# Minibinder swaps against a bacterial VRR-NUC domain-containing protein

The target is a bacterial VRR-NUC domain-containing protein.

Target sequence: MLEKDIEQYLVKRCKALGWLCPKFTSPGRRSVPDRIVIMPDARIAFVELKRGTIKASKAQAYEHDKLRKLGHLVFVIGSCQGVDRFIGEMS

Starting binder: MTKKQLFMKEIAKYAEYILLYDKMLGGSLTQELLFRMAKTVIEIHIVLAGKNKEDVKNVKEILKELKEMYKNGNTLEEFYEYVKNA

Folding the sequences together gives this model.
Amino acid sequence: MLEKDIEQYLVKRCKALGWLCPKFTSPGRRSVPDRIVIMPDARIAFVELKRGTIKASKAQAYEHDKLRKLGHLVFVIGSCQGVDRFIGEMS
Amino acid sequence: MTKKQLFMKEIAKYAEYILLYDKMLGGSLTQELLFRMAKTVIEIHIVLAGKNKEDVKNVKEILKELKEMYKNGNTLEEFYEYVKNA
């Protein structure tokens, strides 16, 4: 299963729930999470998509740490089952 | 395009998503909640800019305008038009 397939599944699941799941970018930054999920009560969670058991890169982990220190959730998701778990945790 | 304009374009994207989200919910969200969502997204970009003083300054200027517009009773849609057209 390709990373793109997992990402498409995440987007589809979020759409069905009425959660926004746009691509996330920050000008001048390269290793930020792939998606920002925006939920009804103004909750935000970041999602980094990785195929299988592949870990976030060192640069990605650095950016994730900044977001976690600000109090935001950052999920590294490697499967469709991981997407389902993420949704369960945030529901 | 200036560095500030790049951030304004990015922030306009999220303001648009927040407004679409409100529309999906039948326009039921308060301006307070809409502005809080936008504020949160802008503050995230400040943190990610980190030690880049120019980027931090540019995003803080946009945050200041968001706060002024909220204080003045503007809607998030008006803020969106500001960042979209700057």
């Amino acid at each position: 299963m390709l990373e793109k397939d997992i990402e498409q599944y995440l987007v589809k699941r979020c759409k069905a729930l009425g959660w926004l799941c746009p691509k996330f970018t920050s000008p001048g930054r390269r290793s930020v999470p792939d998606r920002i999920v925006i939920m009804p009560d103004a909750r935000i969670a970041f999602v980094e998509l990785k195929r299988g058991t592949i870990k976030a890169s060192k640069a990605q982990a650095y950016e994730h740490d900044k977001l976690r220190k600000l109090g935001h959730l950052v999920f590294v998701i490697g499967s469709c089952q991981g997407v389902d778990r993420f949704i369960g945790e945030m529901s | 395009m200036t560095k500030k304009q790049l951030f304004m374009k990015e922030i306009a994207k999220y303001a648009e998503y927040i407004l679409l989200y409100d529309k999906m919910l039948g326009g039921s969200l308060t301006q307070e909640l809409l502005f809080r969502m936008a504020k949160t997204v802008i503050e995230i970009h400040i943190v990610l800019a980190g030690k880049n003083k120019e980027d931090v300054k540019n995003v803080k200027e946009i945050l200041k305008e968001l706060k002024e517009m909220y204080k003045n009773g503007n809607t998030l849609e008006e803020f969106y038009e500001y960042v979209k057209n700057a």

All structures and binding effects here are computed estimates that only experiments could confirm.

## Mutant 1: M37W + I44N

In the binder's second helix, Met37 rests on target Ala42, and Ile44 lies against target Phe24, Phe46 and His72. The result is a large predicted loss, with no reliable pose. Polar asparagine probably suits this aromatic patch poorly, though the bulky tryptophan could also be responsible.

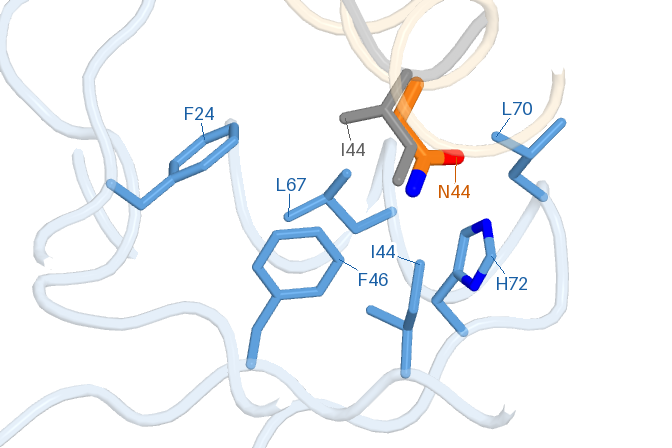
I44N laid onto the earlier pose near target Phe24, Phe46 and His72, with the old side chain gray, the new one orange and target residues blue. Here and below, any dashes link polar atoms that lie close in one sampled model; some don't hold up in repeat predictions, and the text doesn't count them.

## Mutant 2: Y14L + H45E

Binder Tyr14, in the first helix, and His45, in the second, both pack against target Phe24. They also hydrogen-bond to the target's Thr25 backbone and Ser26, respectively. Predicted affinity decreases sharply, and the binder's placement becomes uncertain. Removing both rings may leave Phe24 poorly covered.

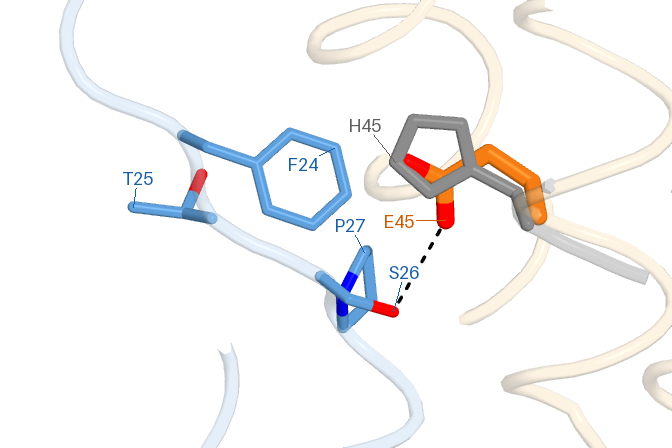
H45E beside target Phe24, Thr25, Ser26 and Pro27.

## Mutant 3: Y17N + I44L

Binder Tyr17 lies on target Pro22, while binder Ile44 occupies the aromatic patch. This mutant is predicted to bind far worse and finds no dependable pose. Leucine keeps the hydrophobic character, so the cause could be its different branching, the loss of the tyrosine ring, or both.

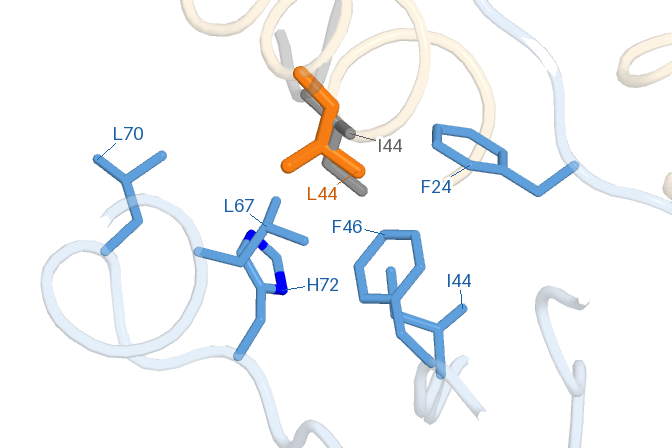
I44L near target Phe24, Phe46, Leu67 and His72.

## Mutant 4: E10H + Y17D

Binder Glu10 hydrogen-bonds to target Thr25 and packs against Thr25 and Pro27; binder Tyr17 covers target Pro22. The pair is predicted to be very harmful, leaving no trustworthy model of the complex. A short, charged aspartate is plausibly a poor cover for proline, but the histidine's share is unknown.

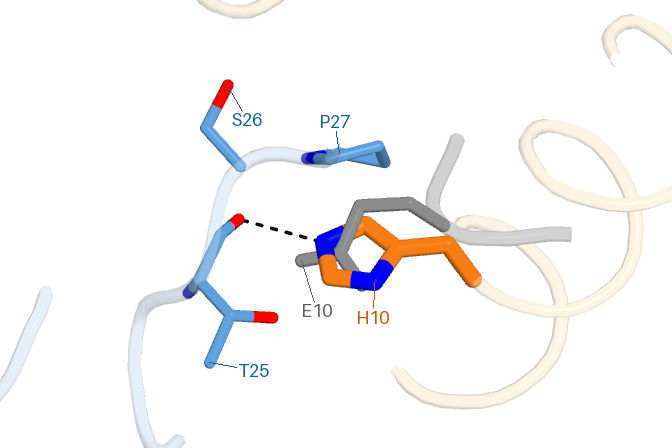
E10H beside target Thr25, Ser26 and Pro27.

## Mutant 5: L6F + F7L

Early in the binder's first helix, Leu6 grazes target Pro27 and Phe7 packs against it. Exchanging them is expected to reduce affinity greatly, and no convincing pose emerges. Aromatic rings stack well on proline, and position 6 may be badly placed to take over that role.

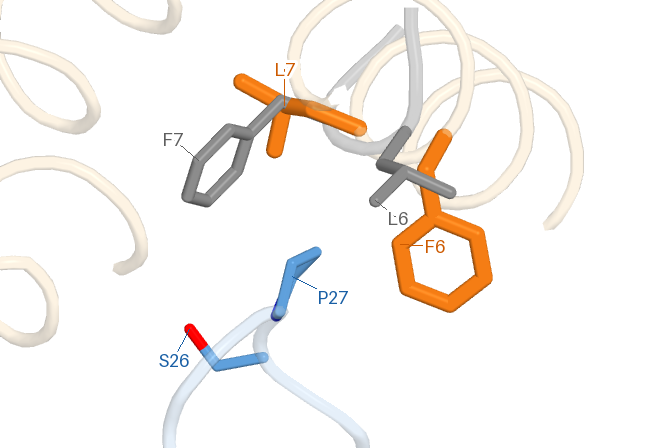
L6F and F7L near target Ser26 and Pro27.

## Mutant 6: I44H + A49Y

Binder Ile44 sits in the aromatic patch, and the backbone of binder Ala49 hydrogen-bonds to target Arg29. A large predicted loss follows, with the binding mode unresolved. Histidine may be too polar for the patch, or tyrosine may crowd the target loop carrying Arg29.

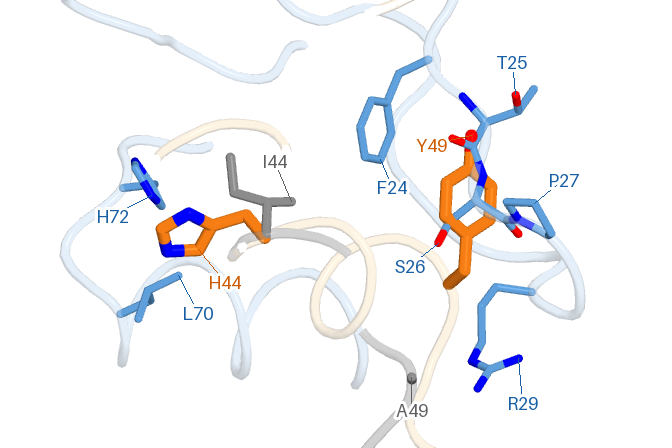
I44H and A49Y laid onto the earlier pose near target Phe24, Arg29 and His72.

## Mutant 7: E10R

Binder Glu10 touches target Thr25 and Pro27, with a hydrogen bond to the threonine. Predicted affinity decreases. Arginine keeps these contacts, but target Arg29 loses its hydrogen bond to the binder's Ala49 backbone and its salt bridge with binder Asp55. Added positive charge may be unwelcome beside a loop that already carries lysine and arginine.

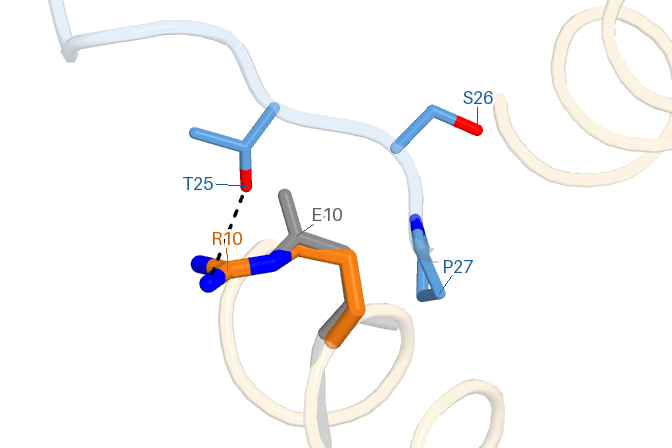
E10R beside target Thr25, Ser26 and Pro27.

## Mutant 8: R36M

Arg36, in the binder's second helix, only brushes target Ala42. The swap is predicted to be harmless but brings no benefit, so the starting binder remains the current lead. Methionine makes no lasting target contact, and small gains and losses elsewhere seem to cancel, as might happen at the interface rim.

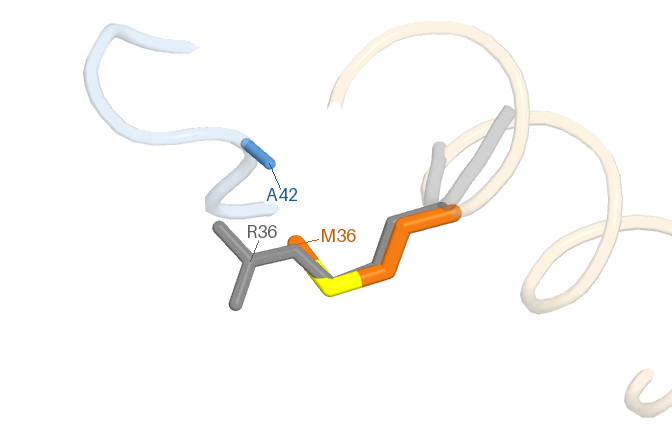
R36M near target Ala42.

## Mutant 9: L33K + V59L

Binder Leu33 packs against target Ala42, whereas Val59, in the third helix, has no regular contact with the target. Together the swaps give a large predicted gain, and this mutant becomes the current lead.

Lys33 only skims target Asp41 and Ala42, and Leu59 stays off the interface. Binder Tyr21 shifts from target Leu20 and Pro40 toward Ile38, while binder Tyr17 and Leu20 gain contact with the target's Leu20. Lysine may complement the acidic Asp41, or Leu59 may steady the binder's fold, but the contacts do not single out either swap.

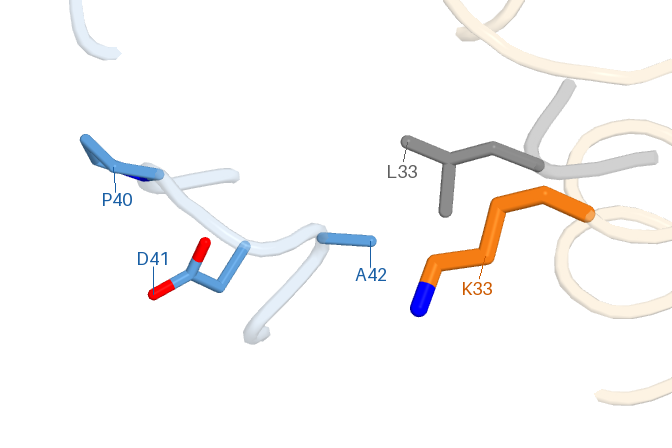
L33K beside target Pro40, Asp41 and Ala42.

## Mutant 10: Y21L

In the current lead, binder Tyr21 packs against target Ile38, Met39 and Ala42 and hydrogen-bonds to the backbone of Met39, Asp41 and Ala42. Leucine is expected to enhance affinity, and it is carried forward.

The smaller side chain only lightly touches this region and gives up the hydrogen bonds, while binder Leu25 gains packing on target Pro40. Less bulk may let the first helix settle more comfortably, although the contacts alone hardly explain the result.

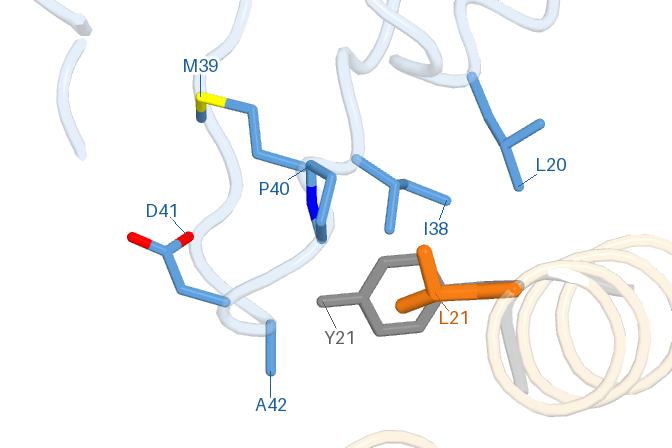
Y21L near target Leu20, Ile38, Met39, Pro40 and Ala42.

## Mutant 11: F7R + L21M

Binder Phe7 lies against target Pro27, and binder Leu21 loosely touches the surface around target Ile38. The combination is predicted to bind much worse.

Arg7 still packs on Pro27 and hydrogen-bonds to its backbone, and Met21 packs against target Leu20, Ile38, Met39 and Pro40. However, binder Glu10, Lys13 and Tyr17 lose contacts with target Thr25, Lys23 and Leu20, respectively. Either the charge replacing the ring or the longer methionine may unsettle the helix.

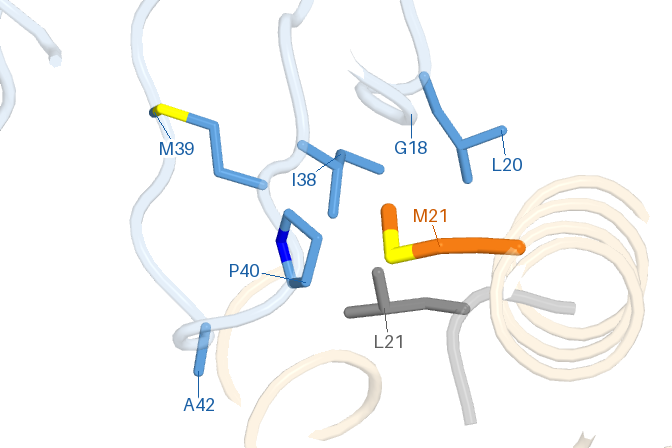
L21M near target Leu20, Ile38, Met39 and Pro40.

## Mutant 12: E10G + L25M

Binder Glu10 hydrogen-bonds to target Thr25, and binder Leu25 rests on target Pro40. Predicted affinity is essentially unchanged, and neither swap is kept.

Gly10 has no steady target contact, Met25 preserves the packing on Pro40, and binder Tyr14 gains contacts with target Lys23 and Ile36. Glutamate thus seems dispensable here, suggesting that the predicted harm of E10R comes from what arginine adds.

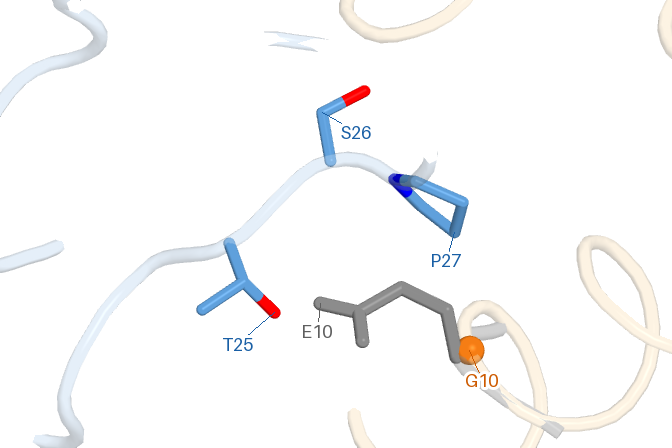
E10G beside target Thr25, Ser26 and Pro27.

## Mutant 13: M37F + T40S

Binder Met37 contacts target Ala42, while binder Thr40 just reaches target Ile44 and His72. The pair is predicted to be helpful and gives the new current lead.

Phe37 spreads across target Ile38, Ala42 and Ile44, and Ser40 merely brushes His72. Binder Tyr14, Tyr17 and Ile18 gain packing on target Ile36, Ile38 and Ala42, respectively, as some contacts with target Lys23 and Thr25 fade. A broad ring plausibly suits these hydrophobic strands, and serine may make room for it, but neither swap is tested alone.

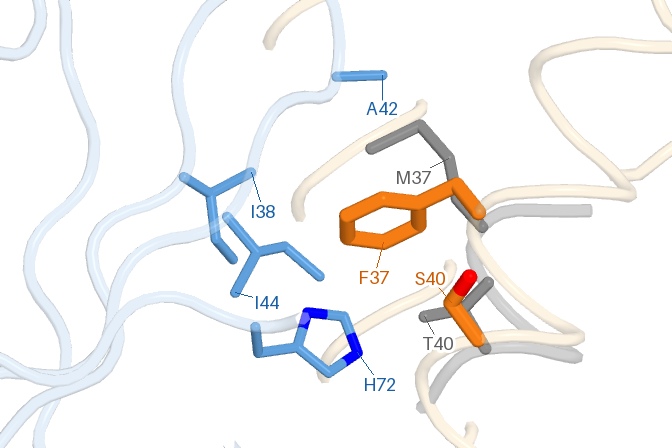
M37F and T40S against target Ile38, Ala42, Ile44 and His72.

## Mutant 14: L6F + F37Q

Binder Leu6 now packs on target Pro27, and binder Phe37 covers target Ile38, Ala42 and Ile44. Predicted affinity decreases steeply.

Gln37 packs on Ala42 and hydrogen-bonds to its backbone but leaves both target isoleucines, while Phe6 only grazes Pro27. A polar bond probably cannot replace the lost hydrophobic cover, though L6F may contribute too.

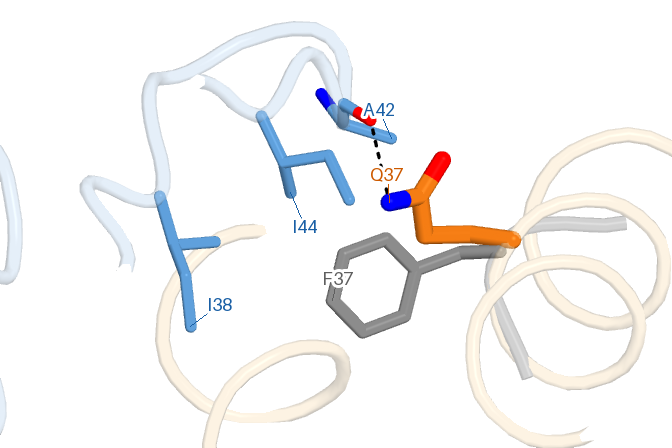
F37Q near target Ile38, Ala42 and Ile44.

## Mutant 15: L25Y + I44E

Binder Leu25 touches target Pro40, and binder Ile44 nestles among target Phe24, Phe46, Leu67 and His72. This mutant shows a large predicted loss.

Tyr25 keeps the proline contact and adds a hydrogen bond to the target's Gly18 backbone. Glu44 lies among target Phe24, Pro33, Phe46 and Leu67, while binder Val47 loses target Leu70. Burying a carboxylate among nonpolar groups is the likelier cause, though it is not isolated.

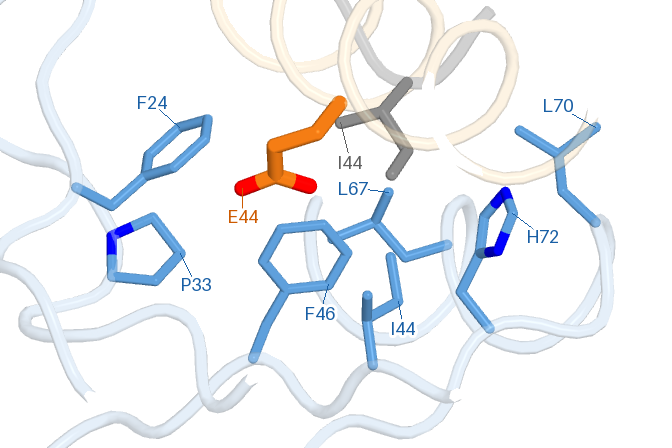
I44E among target Phe24, Pro33, Phe46 and Leu67.

## Mutant 16: Y17K + L29N

Binder Tyr17 packs against target Leu20, Pro22 and Ile38, and Leu29, in a binder loop, skims target Pro40 and Ala42. The swaps are predicted to be neutral, so the current lead stands.

Lys17 retains Leu20 and Pro22, and Asn29 stays peripheral. Lysine's long hydrocarbon stem may stand in for the ring in a way that the shorter asparagine and aspartate cannot.

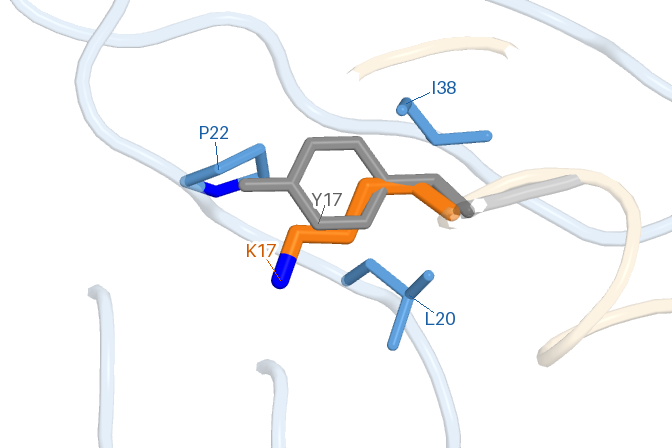
Y17K beside target Leu20, Pro22 and Ile38.

## The resulting design

The best design is mutant 13, which carries Y21L + L33K + M37F + T40S + V59L. It has a confidently modelled interface and is predicted to bind far better than the starting binder.

Final binder: MTKKQLFMKEIAKYAEYILLLDKMLGGSLTQEKLFRFAKSVIEIHIVLAGKNKEDVKNLKEILKELKEMYKNGNTLEEFYEYVKNA

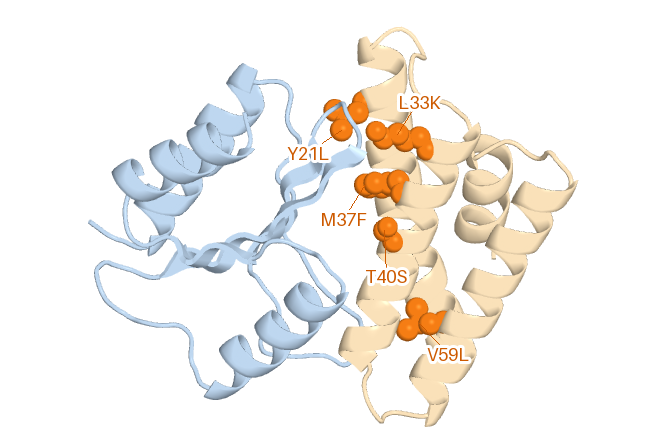
The final complex, with the target pale blue, the binder pale orange and side chains that differ from the start as orange spheres.

## What this target wants

The predictions favor hydrophobic cover from the binder's first two helices. Binder Ile44 fills the patch around target Phe24 and Phe46, flanked by binder Tyr14, His45 and Leu48, and binder Phe37 spans the target's Ile38 and Ile44. Aromatic binder Phe7 suits target Pro27. Binder position 17 appears to need a ring or long side chain over target Pro22, and position 21 favors leucine over tyrosine. At the edges, binder Lys33 hydrogen-bonds to the target's Asp41 backbone, and binder Asp55 pairs with target Arg29.

The predictions discourage arginine at binder position 10 and, less certainly because the swaps come in pairs, polar residues at 37 and 44, short polar residues at 17, and losing the rings at 7, 14 and 45. Even leucine is unproven at 44. Binder positions 29 and 36 look tolerant, and new hydrogen bonds do not appear to compensate for lost hydrophobic packing.